Biochemist: How does a small protein grip a site that mixes a strand's hydrogen-bonding backbone with greasy side chains, polar amides and a negative charge? Our target is a bacterial DUF7723 domain-containing protein, and the design is a 68-residue minibinder.

Target sequence: MPDIEAIANAATMIVNGYAFTNTIDGHVKVLNLNAPKSAVVLDSTGRVLETSMDDMEVGIVQDYYRNNREFMEVSHA

Starting binder: MDYKELIRELLEERGYEDIEIEEEEGKKELIFDVKAKGFKWRDSNALISRGFIVIQFKNYLQLYIEKQ

Here is the predicted structure of the unmutated complex.
């Protein structure tokens, strides 16, 4: 069973209860901390790769990501 | 209308101390950078209920609220 507090502590950011974590593959895993069976994996552009969220929740999460993706990105110079 | 005071009050009600708040102005939103040691993610609900988008990082919060 995943430890919700450990996931929250390891997240890159938490937006309104959704924990966003970068993965090694350059994707973003998102977990609803209030309903941890609801999760989605996004690519770096916010496209859904996998989900257990319904369409409405996915849309909310994609908006959160789109508006805040700068905090998830690694700068290339 | 003083969002800095509102944020401080809501966090103090939840037991947070030594709160630091810096206000920034974006194009469409007011933005607040908030330090509150040991912020627990569940306490964001108090801020969300007042209309903020709450973004929690390891060591600080960023809050957004739309300009009226």
């Amino acid at each position: 069973m995943p430890d919700i507090e450990a996931i929250a502590n390891a997240a890159t950011m938490i937006v309104n209860g959704y924990a966003f974590t970068n993965t090694i593959d350059g994707h973003v895993k998102v977990l609803n901390l209030n309903a941890p069976k609801s999760a989605v994996v996004l690519d770096s552009t916010g496209r859904v790769l996998e989900t257990s969220m319904d369409d409405m929740e996915v849309g909310i999460v994609q908006d959160y990501y789109r508006n805040n993706r700068e905090f998830m990105e690694v700068s290339h110079a | 209308m003083d969002y800095k005071e509102l944020i401080r009050e809501l966090l103090e009600e939840r037991g947070y101390e030594d709160i630091e708040i810096e206000e920034e102005e974006g194009k469409k939103e007011l933005i607040f950078d908030v330090k509150a040691k040991g912020f627990k993610w569940r306490d964001s609900n108090a801020l969300i209920s007042r209309g903020f988008i709450v973004i929690q990082f390891k060591n600080y919060l960023q809050l957004y609220i739309e300009k009226q």

Structural biologist: All structures and outcomes here are computed, and none is backed by experiment. In the starting model, the binder's third strand pairs with the target, Val54 making backbone hydrogen bonds to target Asn16 and Gln56 to target Ile14. Binder Ile55 and Phe57 cover nonpolar side chains nearby, while the second helix contributes Trp41, Arg42 and Ile48. This design is our first reference.

Biochemist: Summarise what F52H with Q56L does to binding.

Structural biologist: Greatly reduced binding is predicted. In a binder loop, His52 hydrogen-bonds through its backbone to target Asn16, which Phe52 only grazes. Leu56 keeps glutamine's pairing and packing with target Ile14, and binder Ile53 reaches target Tyr64. These contacts don't explain the loss.

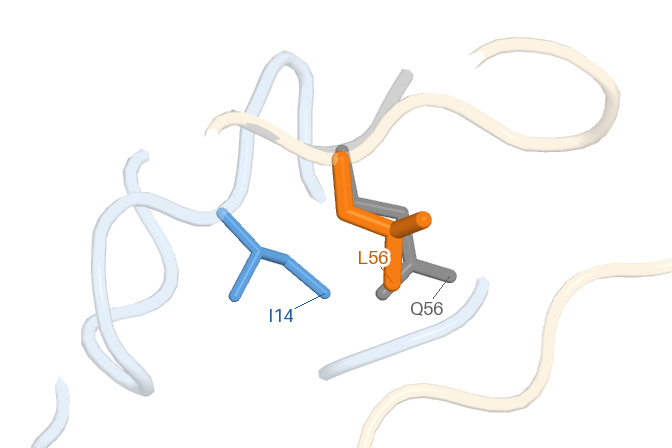
Q56L beside target Ile14, with the old side chain gray, the new one orange and the target blue. These views use one predicted model apiece and draw its polar contacts as dashes; only those that persist from model to model count as bonds in the text.

Biochemist: Would W41S with F57Y be a gain or a loss?

Structural biologist: A large predicted loss. In the reference, Trp41 rests against target Ile4, Ala8, Leu33 and Asn34 and hydrogen-bonds to Glu5, while Phe57 covers target Met13 and Phe71. This candidate cannot be placed reliably. Losing the indole may matter, as may adding a hydroxyl to a greasy patch.

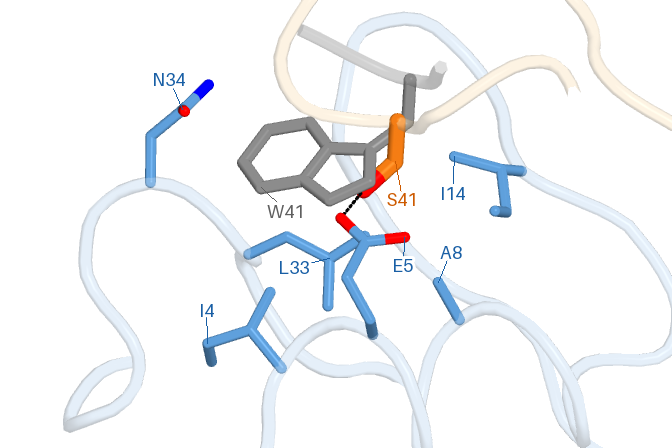
W41S with target Ile4, Glu5, Ala8, Ile14, Leu33 and Asn34.

Biochemist: What would you expect from R42E with Q56N?

Structural biologist: Expect much weaker binding. Arg42's salt bridge to target Glu5 gives way to neighbouring negative charges, and binder Trp41 loses its hydrogen bond to that glutamate. Asn56 retains the contacts with target Ile14, so repulsion is a plausible cause, though it isn't isolated.

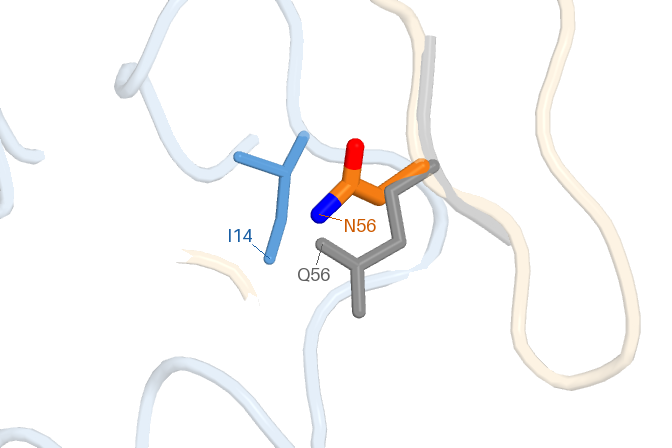
Q56N beside target Ile14.

Biochemist: Is binding lower or higher after W41V with I53T?

Structural biologist: Far lower in the prediction, with no dependable binding geometry. Binder Ile53 only skims target Val15 and Asn16, so I suspect the other mutation more: valine has neither tryptophan's broad face nor its side-chain hydrogen-bond donor.

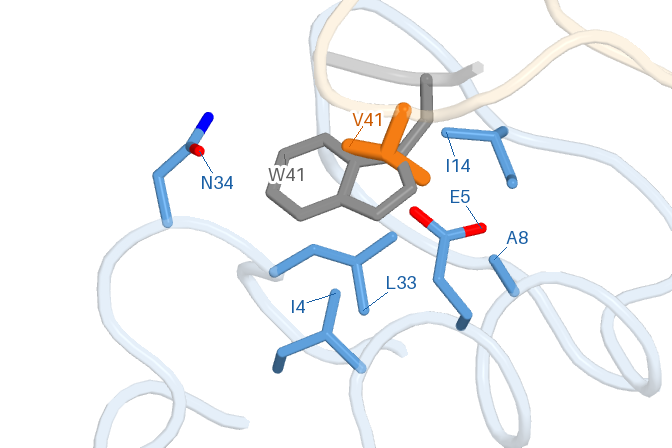
W41V with target Ile4, Glu5, Ala8, Ile14, Leu33 and Asn34.

Biochemist: Consider I48A with I53M. Does it raise, lower or preserve binding?

Structural biologist: It roughly preserves predicted binding, and the reference stays. Ala48 gives up most of isoleucine's contact with target Asn16. Meanwhile Met53 settles against target Asn16 and Tyr64, and binder Asn45 gains a hydrogen bond to target Asn34. The gains and losses may cancel.

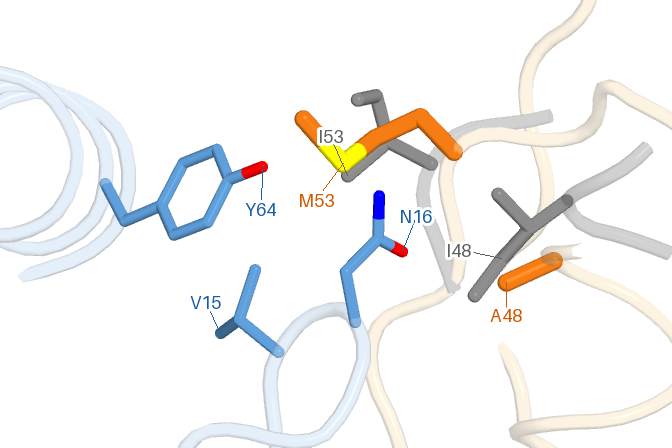
I53M and I48A with target Val15, Asn16 and Tyr64.

Biochemist: How is binding affected by I53H with Q56W?

Structural biologist: Very negatively, as modelled. His53 gains a hydrogen bond to target Asn16, and Trp56 keeps the contacts with target Ile14 while reaching Ala8. Those additions leave the decline unexplained, so more contact alone is a poor guide.

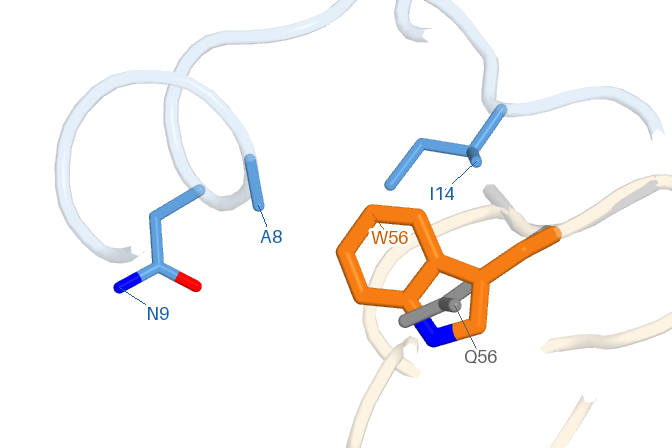
Q56W with target Ala8, Asn9 and Ile14.

Biochemist: Sum up the effect of W41M with Q56L.

Structural biologist: Sharply reduced binding is predicted, and the binder's placement becomes uncertain. Methionine is hydrophobic, but cannot reproduce the flat indole or its bond to target Glu5. Replacing the glutamine beside target Ile14 could contribute too.

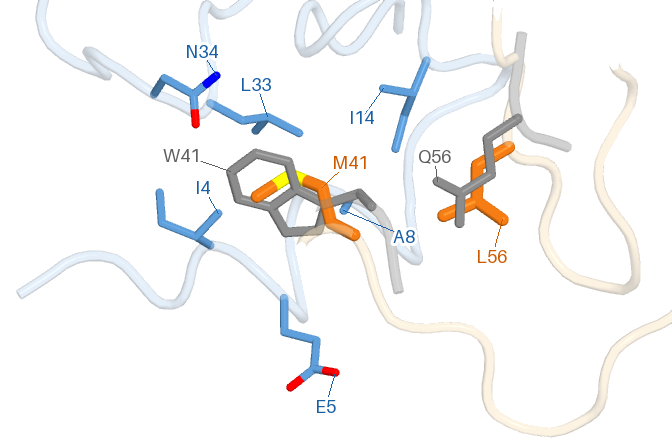
W41M and Q56L with target Ile4, Glu5, Ala8, Ile14, Leu33 and Asn34.

Biochemist: Is I48L with Y64E, at the binder's own Tyr64, a gain or a loss?

Structural biologist: A heavy computed loss. Leu48 still lies against target Asn16. On the binder's fourth strand, Glu64 loses tyrosine's faint contact with target Asn68, and elsewhere Trp41's hydrogen bond to target Glu5 disappears. That suggests an indirect effect on how the binder sits.

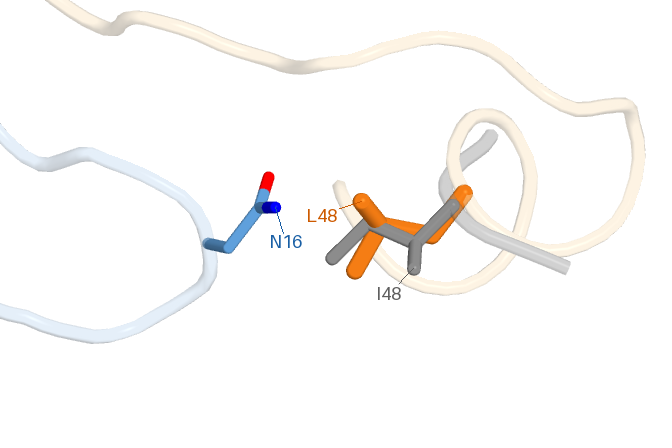
I48L beside target Asn16.

Biochemist: What should I expect from I53S with V54Y?

Structural biologist: Expect much weaker binding. Ser53 only brushes target Asn16, while Tyr54 keeps valine's backbone bonds, adds packing against target Ile14 and Asn16, and hydrogen-bonds to the backbone of Gly17. The contacts offer no clear reason for the drop.

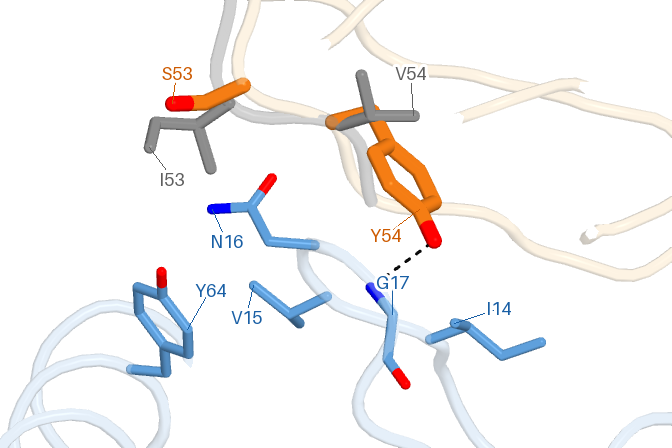
V54Y and I53S with target Ile14, Val15, Asn16, Gly17 and Tyr64.

Biochemist: Is binding lower or higher with I53K and Q56G?

Structural biologist: Much lower, by prediction, and there is no trustworthy arrangement to inspect. Glycine removes the side chain lying against target Ile14 and may loosen the pairing strand, while lysine puts a charge where isoleucine borders target Val15.

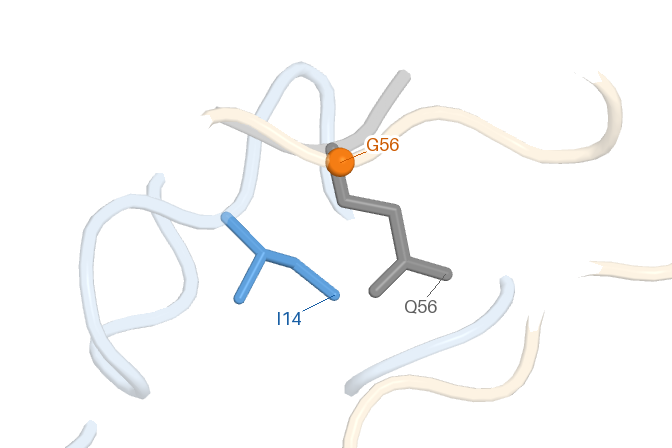
Q56G beside target Ile14.

Biochemist: Consider W41K alone. Does it raise, lower or preserve binding?

Structural biologist: It lowers predicted binding severely, leaving no reliable complex. This candidate isolates position 41. Lysine could in principle pair with target Glu5, but charge apparently cannot replace a broad ring spanning target Ile4, Ala8, Leu33 and Asn34.

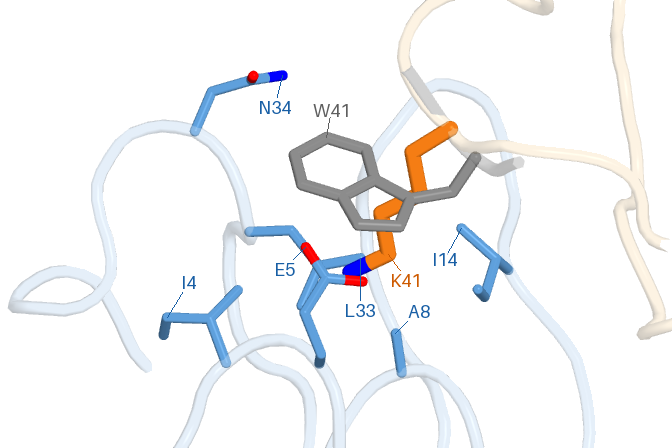
W41K laid onto the earlier design's pose, with target Ile4, Glu5, Ala8, Ile14, Leu33 and Asn34.

Biochemist: How does L30F affect binding?

Structural biologist: Positively, in the prediction, and this becomes the reference. Position 30 is on the binder's second strand, where neither side chain steadily touches the target. Binder Ile53 now rests against target Asn16, so the larger ring may help by adjusting the binder's own packing.

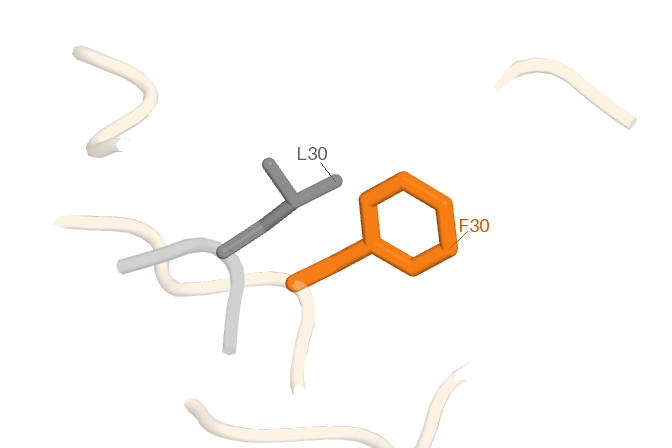
L30F, with no target residue close enough to be drawn.

Biochemist: Summarise the consequence of V54E with I55L on that reference.

Structural biologist: Greatly reduced predicted binding, without a credible docked structure. In the reference, Val54 pairs with target Asn16 and Ile55 covers target Met13 and Val15. Both mutations remove beta-branched residues, which favor strands, so the pairing edge may suffer.

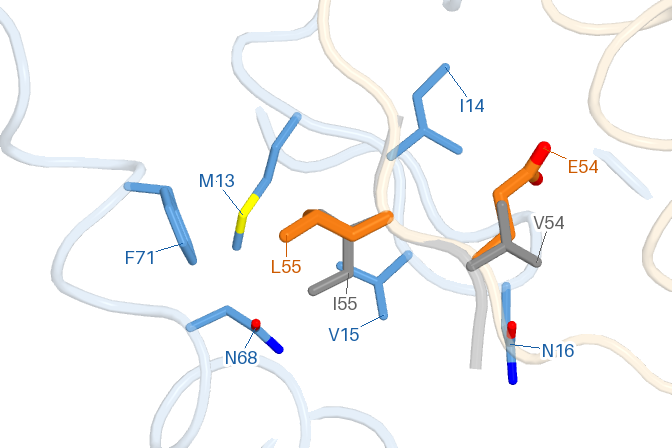
I55L and V54E with target Met13, Ile14, Val15, Asn16, Asn68 and Phe71.

Biochemist: Would D33T with I53M be a gain or a loss?

Structural biologist: A predicted gain, and both join L30F in the reference. Met53 keeps isoleucine's contact with target Asn16 and extends to target Tyr64, whose aromatic ring suits a flexible, sulfur-containing chain. Binder position 33, on the second strand, has no lasting target contact before or after, but may still share the credit.

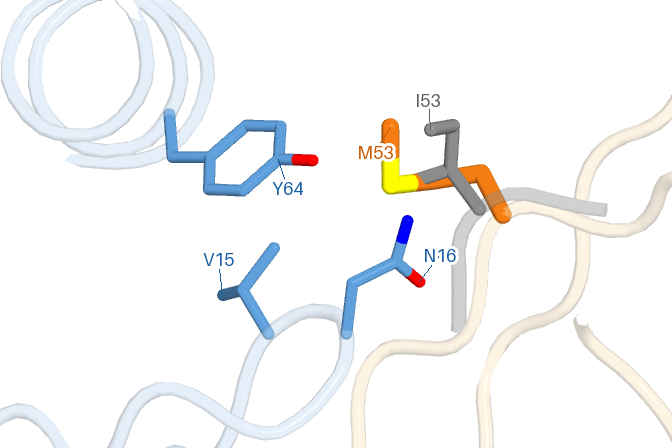
I53M with target Val15, Asn16 and Tyr64.

Biochemist: What would you expect from I55V?

Structural biologist: Weaker binding, probably, so isoleucine stays. Valine still touches target Met13 and Val15, but with one carbon fewer it presumably fills the space less well.

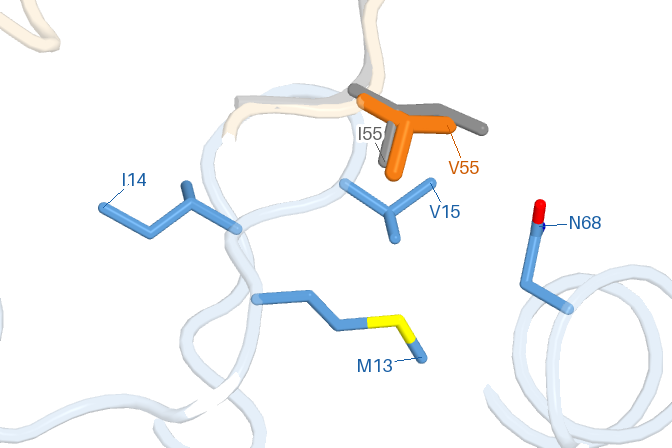
I55V with target Met13, Ile14, Val15 and Asn68.

Biochemist: Is binding lower or higher after F57L with Q62K?

Structural biologist: Higher, as computed, and both enter the reference. Leu57 covers target Met13 and Phe71 as phenylalanine does, and Lys62, on the fourth strand, grazes target Phe71 like the glutamine it replaces. Binder Ile55 gains packing against target Asn68 and Phe71. The smaller leucine may allow a closer fit, though the mutations' effects aren't separated.

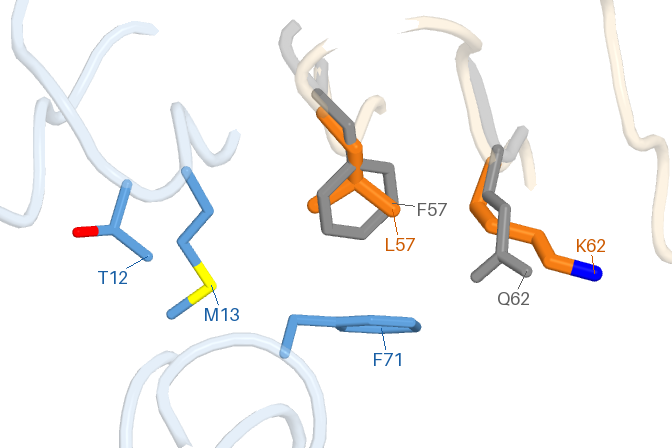
F57L and Q62K with target Thr12, Met13 and Phe71.

Biochemist: Consider W41L with L57F. Does it raise, lower or preserve binding?

Structural biologist: It lowers modelled binding greatly, and no convincing placement emerges. Phenylalanine at 57 fits against target Met13 and Phe71 in earlier references, so suspicion falls mainly on Leu41, which lacks the indole's reach and its bond to target Glu5.

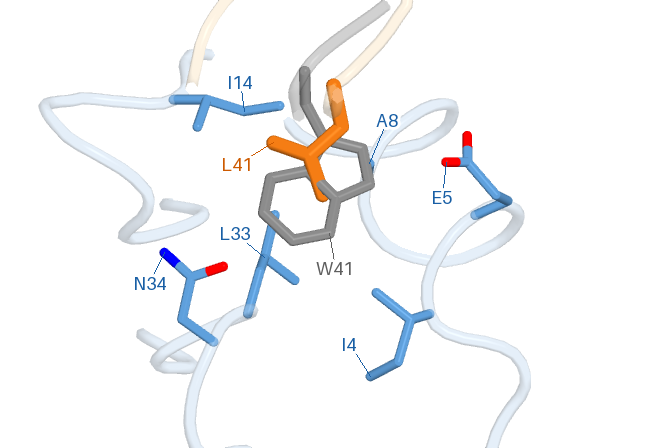
W41L with target Ile4, Glu5, Ala8, Ile14, Leu33 and Asn34.

Biochemist: Which design is best overall?

Structural biologist: The one carrying L30F, D33T, I53M, F57L and Q62K. Its predicted binding is far better than the starting design's, and its interface is modelled with confidence.

Final binder: MDYKELIRELLEERGYEDIEIEEEEGKKEFIFTVKAKGFKWRDSNALISRGFMVIQLKNYLKLYIEKQ

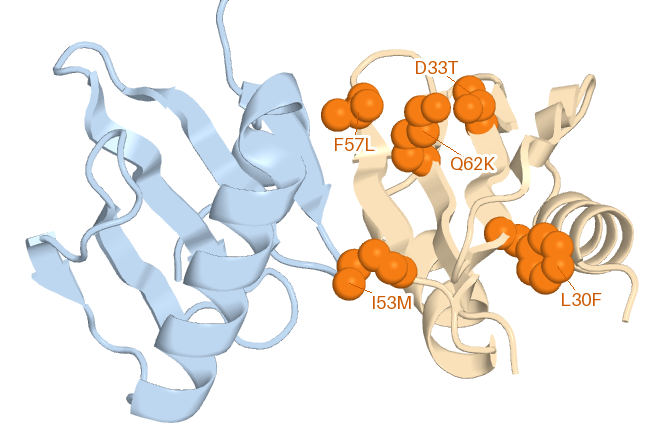
The final complex, with the target pale blue, the binder pale orange and side chains that differ from the start as orange spheres.

Biochemist: So what does this target want from a binder?

Structural biologist: The predictions favor tryptophan at binder position 41, covering target Ile4, Ala8, Leu33 and Asn34 and donating a hydrogen bond to Glu5, with Arg42 supplying a complementary charge. They also favor a strand paired to target Asn16 and Ile14 through Val54 and Gln56, with the helix's Ile48 against that same asparagine.

Along the strand, they favor well-sized hydrophobic side chains: Met53 reaching target Tyr64, Ile55 against target Val15, Asn68 and Phe71, and Leu57 over target Met13 and Phe71. Support for Met53 and Leu57 comes only from paired mutations, whereas Phe30 helps on its own, apparently indirectly.

They argue against replacing Trp41 or shortening Ile55. Less certainly, because the mutations come in pairs, they disfavor placing a negative charge beside target Glu5 or replacing Val54 or Gln56, even with large aromatic residues that add contacts.